# Fitting an antibody Fv to glutaredoxin, swap by swap

The chemical problem at this site is a mixed surface. Prolines, isoleucines and a tyrosine offer nonpolar area to bury, but they sit among hydroxyls, exposed backbone and charges of both signs, all of which cost energy to pull out of water. The target is a glutaredoxin from Pseudomonadota, and the binder is an antibody Fv.

Target sequence: MTNVIMYKTPICPYCTKAKGLLQRKGITNITEIDISTSDALREEMLTRSGGRKTVPQIFIGSTHVGGCDDLYELDRQGGLDKLLEGLSSNALK

Starting Fv: VH: QITLKESGPTLVKPTQTLTLTCTVSGFSLTDYDVNWIRQPPGKALEWLGVIAIEGETYYNAAFMSRLTITKDNSKNQVVLTMNNMDPVDTATYYCARVMMEHGGGGMDYWGQGTLVTVSS VL: DIQMTQSPSSLSASVGDRVTITCKASQDVSLYVAWYQQKPGKAPKLLIYDASTRLTGVPDRFSGSGYGTDFTFTISSLQPEDIATYFCQQLFSSSMTFGQGTKLEIK

Modelled complex:
């Protein structure tokens, strides 16, 4: 069980690209939040991301990873696997 | 060189089904969403629908009962099917891709358009 | 569906004038508005995306602004080649609707 959240809009190529990377890492349950469905969800993304207006915005546990480019850079540096392992460890408790 | 080109019949009789093909080059349908838009002569642009990278489709509610958009990634083709054509459906039909952008972007490349006339 | 109401429907101005066109969305669309130029007989050409970002190669006399429901497109100094119809579009929802267009003519 993983706590991965992605804020998105319905038509979002970079959201699709980020989802693809997470799925290749074995993440089967991504919570996708469509900010086009309510002003409250858009404001939630702004608040949690420290003012980022663009999608995607990706959270793994309590960590704000950022957007698609940030997710891919985190993976290139080896940090994504470590972050995802942290979720598994917490789930064991 | 990025191109999109609409092809299909230019004259259709009322009640018939229109099928248009958008052939793309210079980019992959696995990387970009493709839209269909129409423009009746002298009138505004009307968004018809989109087929997303993963094959999901979204349609303009006004047309959704008559529209189907499909694609074949290996053939670089996106196909619009519109049933039960009527003279009011006379328009130039365009396909266009959505740019790769975080904020939703815009449609950065368009086909030249094809005029479809619906009349007896 | 989200309606985009564009004003004015037509506009006549002189070379060198500052031209302003507005779009009002029926619902909050955040920054997800694009602006297009369409010359007679041609497909639309993207100028501005994400409300205010100019596409590479677009002259800097074209600009956009806005957030939420109220959006503005500006030509800072009108040129003869800017005669066209201009459209706004929202790309926030799955129904990516256009404004009705503004026909721009030179006096």
């Amino acid at each position: 069980m993983t706590n991965v959240i992605m804020y998105k809009t319905p038509i979002c190529p970079y959201c699709t690209k980020a989802k693809g990377l997470l799925q290749r890492k074995g993440i089967t349950n991504i919570t996708e939040i469509d900010i086009s469905t309510s002003d409250a969800l858009r404001e939630e993304m702004l608040t949690r991301s420290g003012g980022r207006k663009t999608v995607p915005q990706i959270f793994i546990g309590s960590t704000h990873v950022g957007g698609c480019d940030d997710l891919y850079e985190l993976d290139r540096q080896g940090g994504l696997d470590k972050l995802l392992e942290g979720l598994s460890s917490n789930a064991l408790k | 060189q990025i191109t999109l080109k609409e092809s299909g019949p230019t004259l259709v009789k009322p009640t018939q089904t229109l099928t248009l093909t958008c052939t793309v080059s210079g980019f992959s349908l696995t990387d970009y969403d493709v839209n269909w838009i129409r423009q009746p002569p002298g009138k505004a642009l009307e968004w018809l629908g989109v087929i997303a990278i993963e094959g999901e489709t979204y349609y303009n509610a006004a047309f959704m009962s008559r529209l189907t958009i499909t694609k074949d990634n290996s053939k670089n083709q996106v196909v619009l099917t519109m049933n039960n054509m009527d003279p009011v459906d006379t328009a130039t039909y365009y396909c266009a891709r959505v740019m790769m952008e975080h904020g939703g972007g815009g449609m950065d490349y368009w086909g030249q358009g094809t005029l479809v006339t619906v009349s007896s | 569906d989200i309606q985009m109401t564009q004003s004015p429907s037509s506009l006549s101005a002189s070379v060198g004038d500052r031209v302003t066109i507005t779009c009002k969305a029926s619902q909050d669309v955040s920054l997800y508005v694009a602006w297009y130029q369409q010359k007679p007989g041609k497909a639309p050409k993207l100028l501005i995306y994400d409300a205010s970002t100019r596409l590479t190669g677009v002259p800097d006399r074209f600009s956009g602004s806005g957030y939420g429901t109220d959006f503005t497109f500006t030509i800072s100094s009108l040129q003869p080649e800017d005669i066209a119809t201009y459209f706004c579009q929202q790309l926030f929802s799955s129904s990516m609707t256009f404004g009705q267009g503004t026909k721009l003519e030179i006096k």

Every structure and outcome below is a computed prediction, and none has been checked at the bench. Binder residues are labelled heavy or light, and numbering is sequential along each chain, with no antibody scheme applied. Each variant is compared with the parent, meaning the best design up to that point.

## Heavy G103E

For heavy G103E, the model expects binding to fall. Heavy Gly103, in CDR-H3, only grazes target Val55. Glutamate adds bulk and charge while restricting the backbone, which this version of the loop may tolerate poorly. The variant has no reliable pose, so the cause stays open. The parent stands.

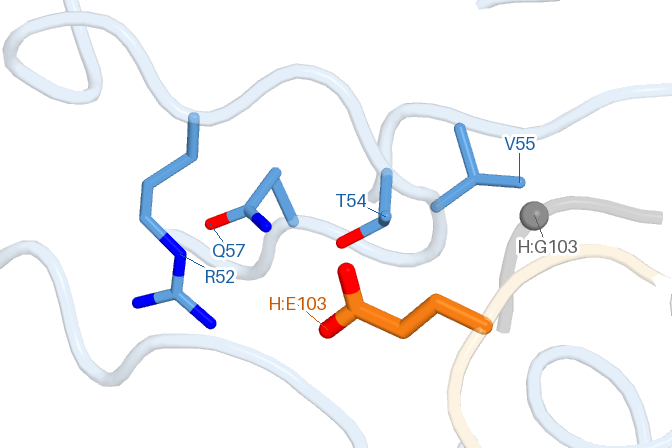
Heavy G103E laid onto the parent's pose near target Arg52, Thr54, Val55 and Gln57, with the old side chain gray, the new one orange and target residues blue. Each close-up shows one of several predicted models, with close polar atoms joined by dashes; the description keeps to bonds found in a majority of the models.

## Light F92N

As a result of light F92N, a great deal of predicted affinity is lost. Light Phe92, in CDR-L3, rests against target Thr9, Ile35 and Ser36, bridging a loop and a helix. Asparagine is smaller and polar, so it probably cannot cover that patch, and the model cannot place the variant with confidence. Phenylalanine stays.

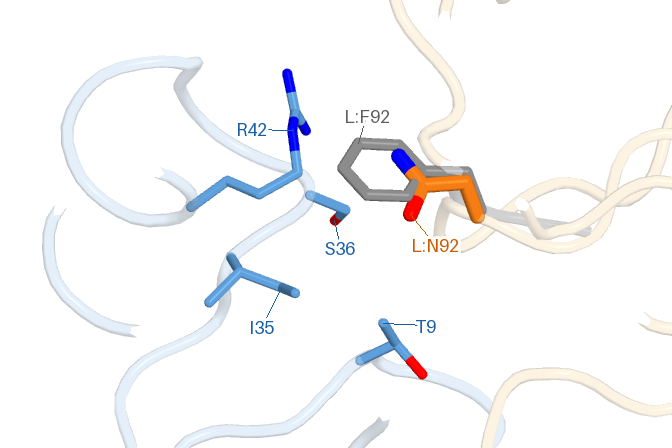
Light F92N with target Thr9, Ile35, Ser36 and Arg42.

## Heavy G103M

The prediction for heavy G103M: a large setback. The glycine beside target Val55 becomes a long, uncharged residue, and no dependable pose emerges. Since methionine and glutamate both hurt this parent, charge alone is an unlikely explanation, and crowding or lost flexibility is more plausible. The swap is dropped.

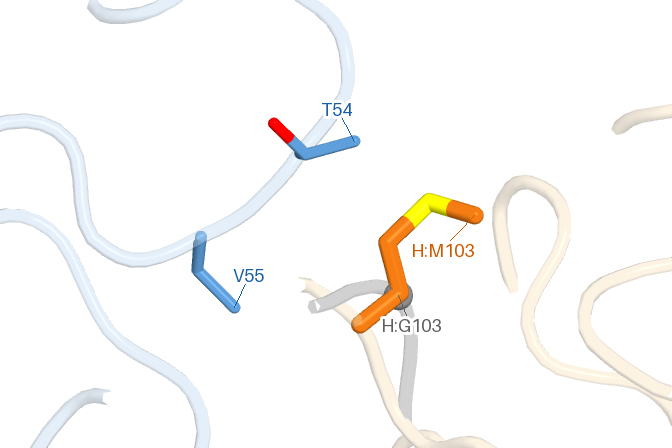
Heavy G103M with target Thr54 and Val55.

## Heavy M100V

The heavy M100V variant is assessed here, and its modelled binding is far weaker than the parent's. Heavy Met100, in CDR-H3, lies across target Pro13 and Tyr14. Valine is also hydrophobic, but it is short and branches next to the backbone. Lost reach is a reasonable guess, though there is no trustworthy pose to check it against. Methionine is retained.

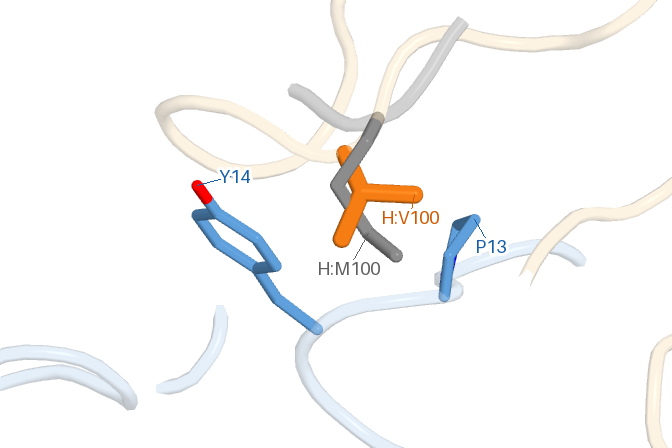
Heavy M100V with target Pro13 and Tyr14.

## Heavy Y58M

With heavy Y58M, the model expects binding to drop. Heavy Tyr58, in CDR-H2, leans on target Ile11. A flexible methionine may offer a less defined packing surface than the ring does, but the variant's placement is too uncertain to tell. The parent is unchanged.

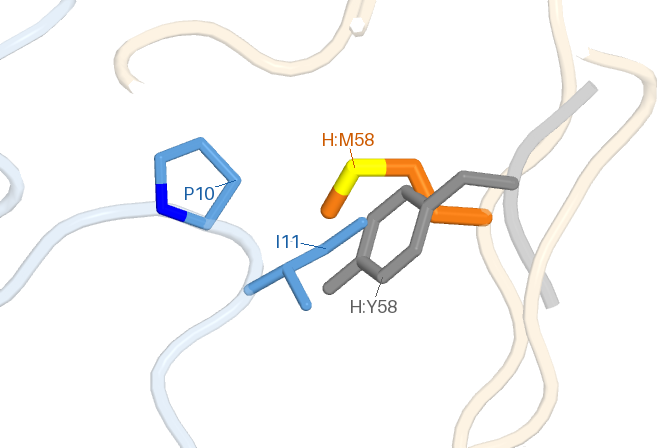
Heavy Y58M with target Pro10 and Ile11.

## Heavy V98M

Through heavy V98M, predicted affinity is gained. Heavy Val98, in CDR-H3, has no lasting contact with the target, whereas methionine reaches target Pro13. Burying more of that nonpolar ring probably helps. Heavy Tyr58 also picks up a hydrogen bond to the backbone of target Pro10, so part of the benefit may be indirect. This variant becomes the parent.

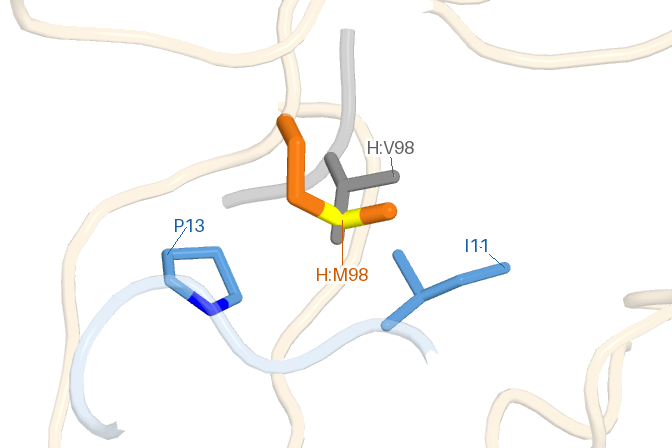
Heavy V98M with target Ile11 and Pro13.

## Light S30Y

In short, light S30Y is a major predicted setback. Light Ser30, in CDR-L1, just brushes target Arg42 and Lys53. In the starting complex, that arginine forms a salt bridge with light Asp28 and a hydrogen bond with light Tyr67. A bulky ring could disturb this polar network, although the variant yields no convincing pose to show it. Serine stays.

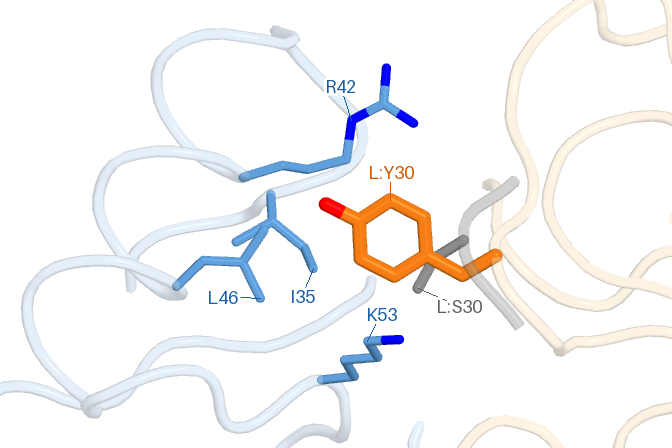
Light S30Y with target Ile35, Arg42, Leu46 and Lys53.

## Heavy E54D

For the heavy E54D variant, computed binding is stronger than the parent's. This CDR-H2 residue sits against target Thr16 both before and after the swap. Aspartate keeps the charge with one methylene fewer and may be cheaper to hold still, but the contacts themselves do not explain the gain. The swap is carried forward.

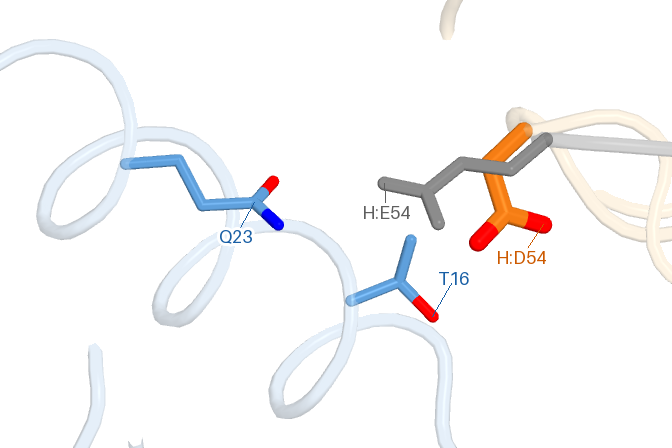
Heavy E54D with target Thr16 and Gln23.

## Heavy G103E on the V98M, E54D parent

For heavy G103E on this parent, the model expects binding to fall. The glycine skims target Ile11, Cys12, Pro13 and Val55. Glutamate makes a hydrogen bond to target Thr54 but brings its negative charge close to target Asp69.

Meanwhile, heavy His102 loses its packing against target Tyr14 and Thr54, and light Leu31 gains contact with that threonine. The lost packing and the repulsion plausibly outweigh the additions. The variant is set aside.

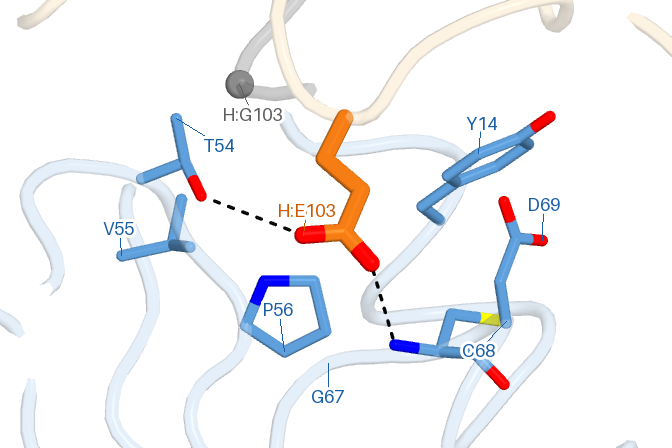
Heavy G103E, with the parent laid onto the new pose, near target Tyr14, Thr54, Val55, Cys68 and Asp69.

## Light F92Q

Light F92Q costs a large amount of predicted affinity. The ring's contacts with target Thr9, Ile35 and Ser36 disappear, and the Fv adopts a different pose, in which glutamine touches target Thr54 and hydrogen-bonds to the backbone of target Val55. Two amides of different lengths now fare badly here, suggesting that the large nonpolar ring helps anchor the Fv. Phenylalanine remains.

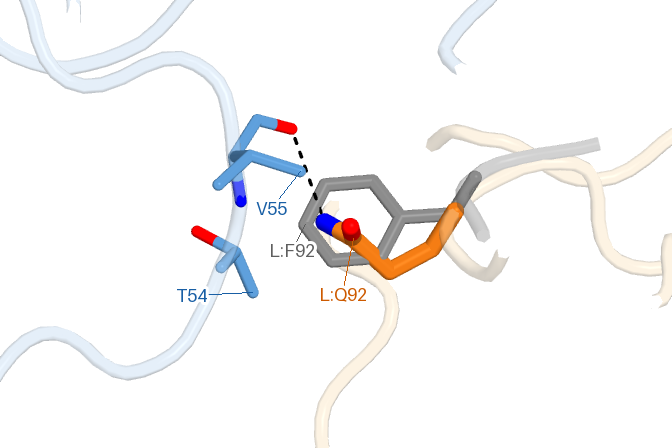
Light F92Q, with the parent laid onto the new pose, near target Thr54 and Val55.

## Light S94T

The computed verdict on light S94T: a setback. Serine and threonine both contact target Pro10 from this CDR-L3 position, but the variant loses the hydrogen bond between heavy Tyr58 and that proline's backbone. The extra methyl may nudge the spot where the two chains meet the target loop. The parent keeps serine.

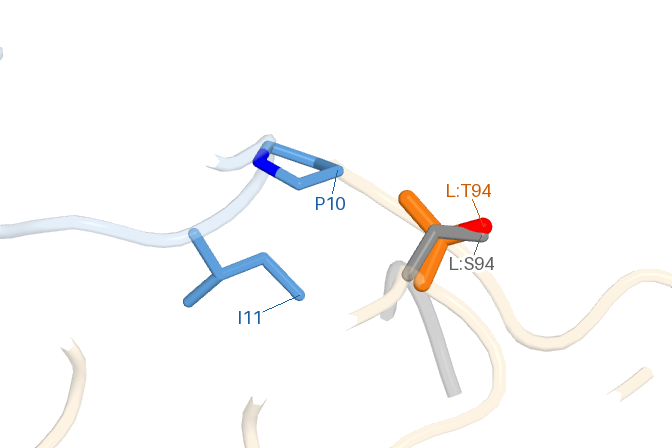
Light S94T with target Pro10 and Ile11.

## Heavy G105I

The variant in question is heavy G105I, and its predicted binding is stronger than the parent's. Heavy Gly105, in CDR-H3, makes no consistent contact, while isoleucine lightly touches target Ile11 and Pro13. Light Leu31 gains packing against target Thr54, and heavy His102 gives up its hold on target Tyr14 and Thr54.

The same rearrangement accompanies the unfavorable heavy G103E swap above, so it is unlikely to explain the gain alone. Isoleucine may add some nonpolar cover or steady a glycine-rich loop. This is the new parent.

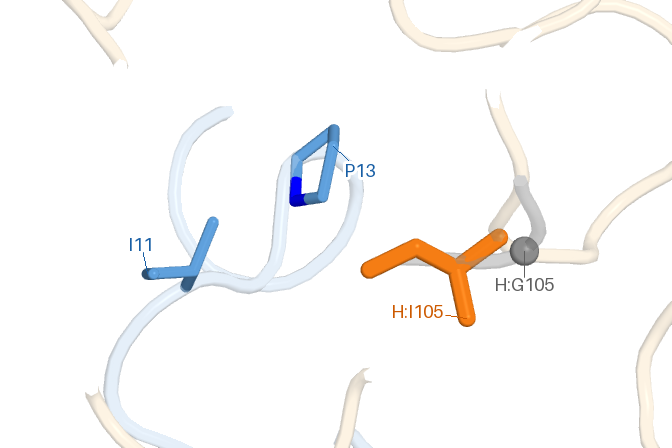
Heavy G105I with target Ile11 and Pro13.

## Heavy H102G and G103E

For heavy H102G together with heavy G103E, the model expects binding to rise. In the parent, both positions only graze target Tyr14, and the new heavy Gly102 does the same. Heavy Glu103, however, settles against target Tyr14 and Asp69 and hydrogen-bonds to the backbone of target Cys68 and Asp69.

Backbone NH groups at the start of a helix suit a carboxylate well, which may offset the nearby negative charge of target Asp69. Glycine next door could give the glutamate freedom to get there. Neither swap is tested alone on this parent, which also carries heavy Ile105, so the credit belongs to the pair. Both are carried forward.

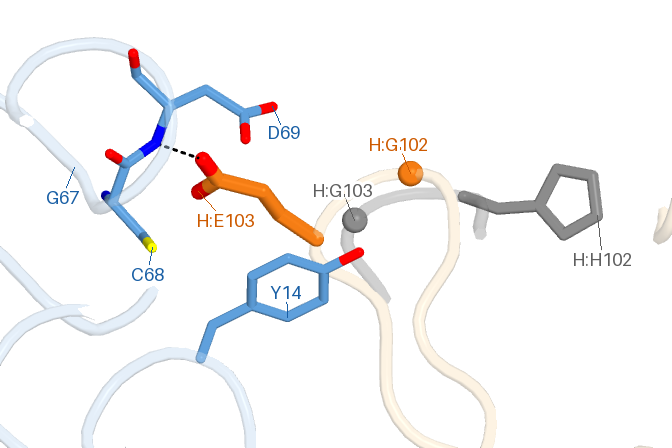
Heavy H102G and G103E with target Tyr14, Gly67, Cys68 and Asp69.

## Heavy M100D and E103D

As a result of heavy M100D and heavy E103D, predicted affinity drops sharply. Heavy Met100 covers target Pro13, Tyr14 and Lys17, whereas aspartate keeps only the packing and backbone hydrogen bond with the tyrosine. Heavy Asp103 loses the glutamate's packing and hydrogen bonds yet stays near the like charge of target Asp69.

Elsewhere, heavy Ile53 shifts from target Thr16 to Lys17, and the backbones of heavy Asp31 and Gly102 gain hydrogen bonds to target Lys17 and Tyr14, respectively. These apparently fail to compensate. The damage cannot be divided between the swaps, and neither is kept.

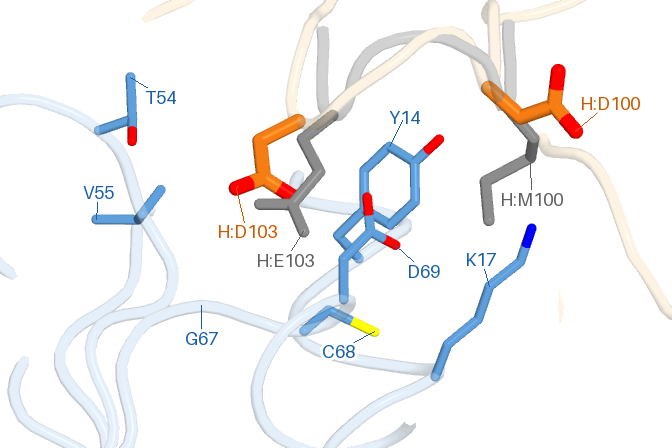
Heavy M100D and E103D with target Tyr14, Lys17, Thr54, Cys68 and Asp69.

## Heavy M100V and E103D

Summing up heavy M100V with heavy E103D: a predicted setback. Here heavy Asp103 preserves the glutamate's contacts with target Tyr14, Cys68 and Asp69. Heavy Val100 keeps its backbone hydrogen bond to target Tyr14 but loses methionine's packing against target Pro13, Tyr14 and Lys17. Heavy Glu101 also loses a backbone hydrogen bond to that tyrosine, while heavy Asp33, Ile53 and Met99 gain contact with target Pro13.

Valine is the likelier culprit, given its earlier result as a single swap, but aspartate may contribute. The parent stands.

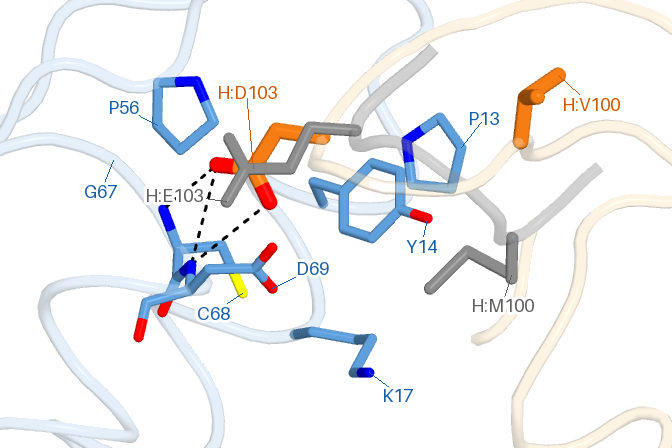
Heavy M100V and E103D with target Pro13, Tyr14, Lys17, Cys68 and Asp69.

## Heavy Y58L

The heavy Y58L variant has modelled binding on par with the parent's. Leucine keeps tyrosine's packing against target Pro10 and Ile11 but cannot make its hydrogen bond to the proline's backbone. Heavy Ile105 gains contact with target Ile11, which may compensate. The hydrogen bond thus looks dispensable when packing is preserved. Methionine's poorer showing here could reflect either its shape or its different parent. Tyrosine stays.

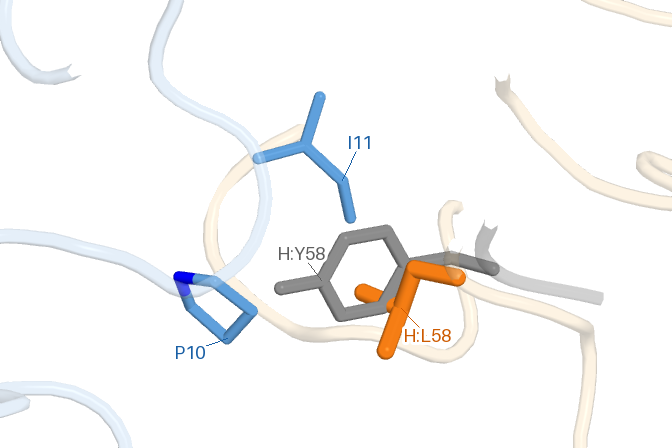
Heavy Y58L with target Pro10 and Ile11.

## The resulting design and what the target favors

The best design carries heavy E54D, V98M, H102G, G103E and G105I, with the light chain unchanged. It is predicted to bind far better than the start, and its interface is modelled with confidence.

Its sequence: VH: QITLKESGPTLVKPTQTLTLTCTVSGFSLTDYDVNWIRQPPGKALEWLGVIAIDGETYYNAAFMSRLTITKDNSKNQVVLTMNNMDPVDTATYYCARMMMEGEGIGMDYWGQGTLVTVSS VL: DIQMTQSPSSLSASVGDRVTITCKASQDVSLYVAWYQQKPGKAPKLLIYDASTRLTGVPDRFSGSGYGTDFTFTISSLQPEDIATYFCQQLFSSSMTFGQGTKLEIK

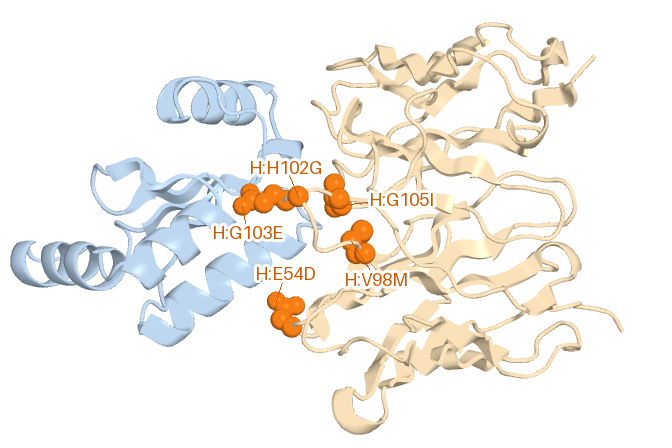
The whole final complex, with the target pale blue, the binder pale orange and the side chains that differ from the start as orange spheres.

The predictions favor nonpolar cover over the target stretch from Pro10 to Tyr14. Heavy Trp47, Val50 and Tyr58 join light Met96 around target Ile11, while heavy Met98, Met100 and Ile105 cover target Pro13. Methionine is preferred to the shorter valine at heavy 98 and 100, and leucine serves about as well as tyrosine at heavy 58. On the light side, the model favors phenylalanine at 92, spanning target Thr9, Ile35 and Ser36.

Among polar positions, the predictions favor aspartate at heavy 54, beside target Thr16. Glutamate at heavy 103 is favored when it reaches the backbone of target Cys68 and Asp69, as it does alongside heavy Gly102 and Ile105. Light Asp28 and Tyr67 hold target Arg42, and light Tyr32 hydrogen-bonds to the backbone of target Val55, though no swap tests these three.

The predictions argue against amides at light 92, short side chains at heavy 100, and enlarging the serines at light 30 and 94. They also disfavor a long side chain at heavy 103 while its neighbors remain as in the starting loop.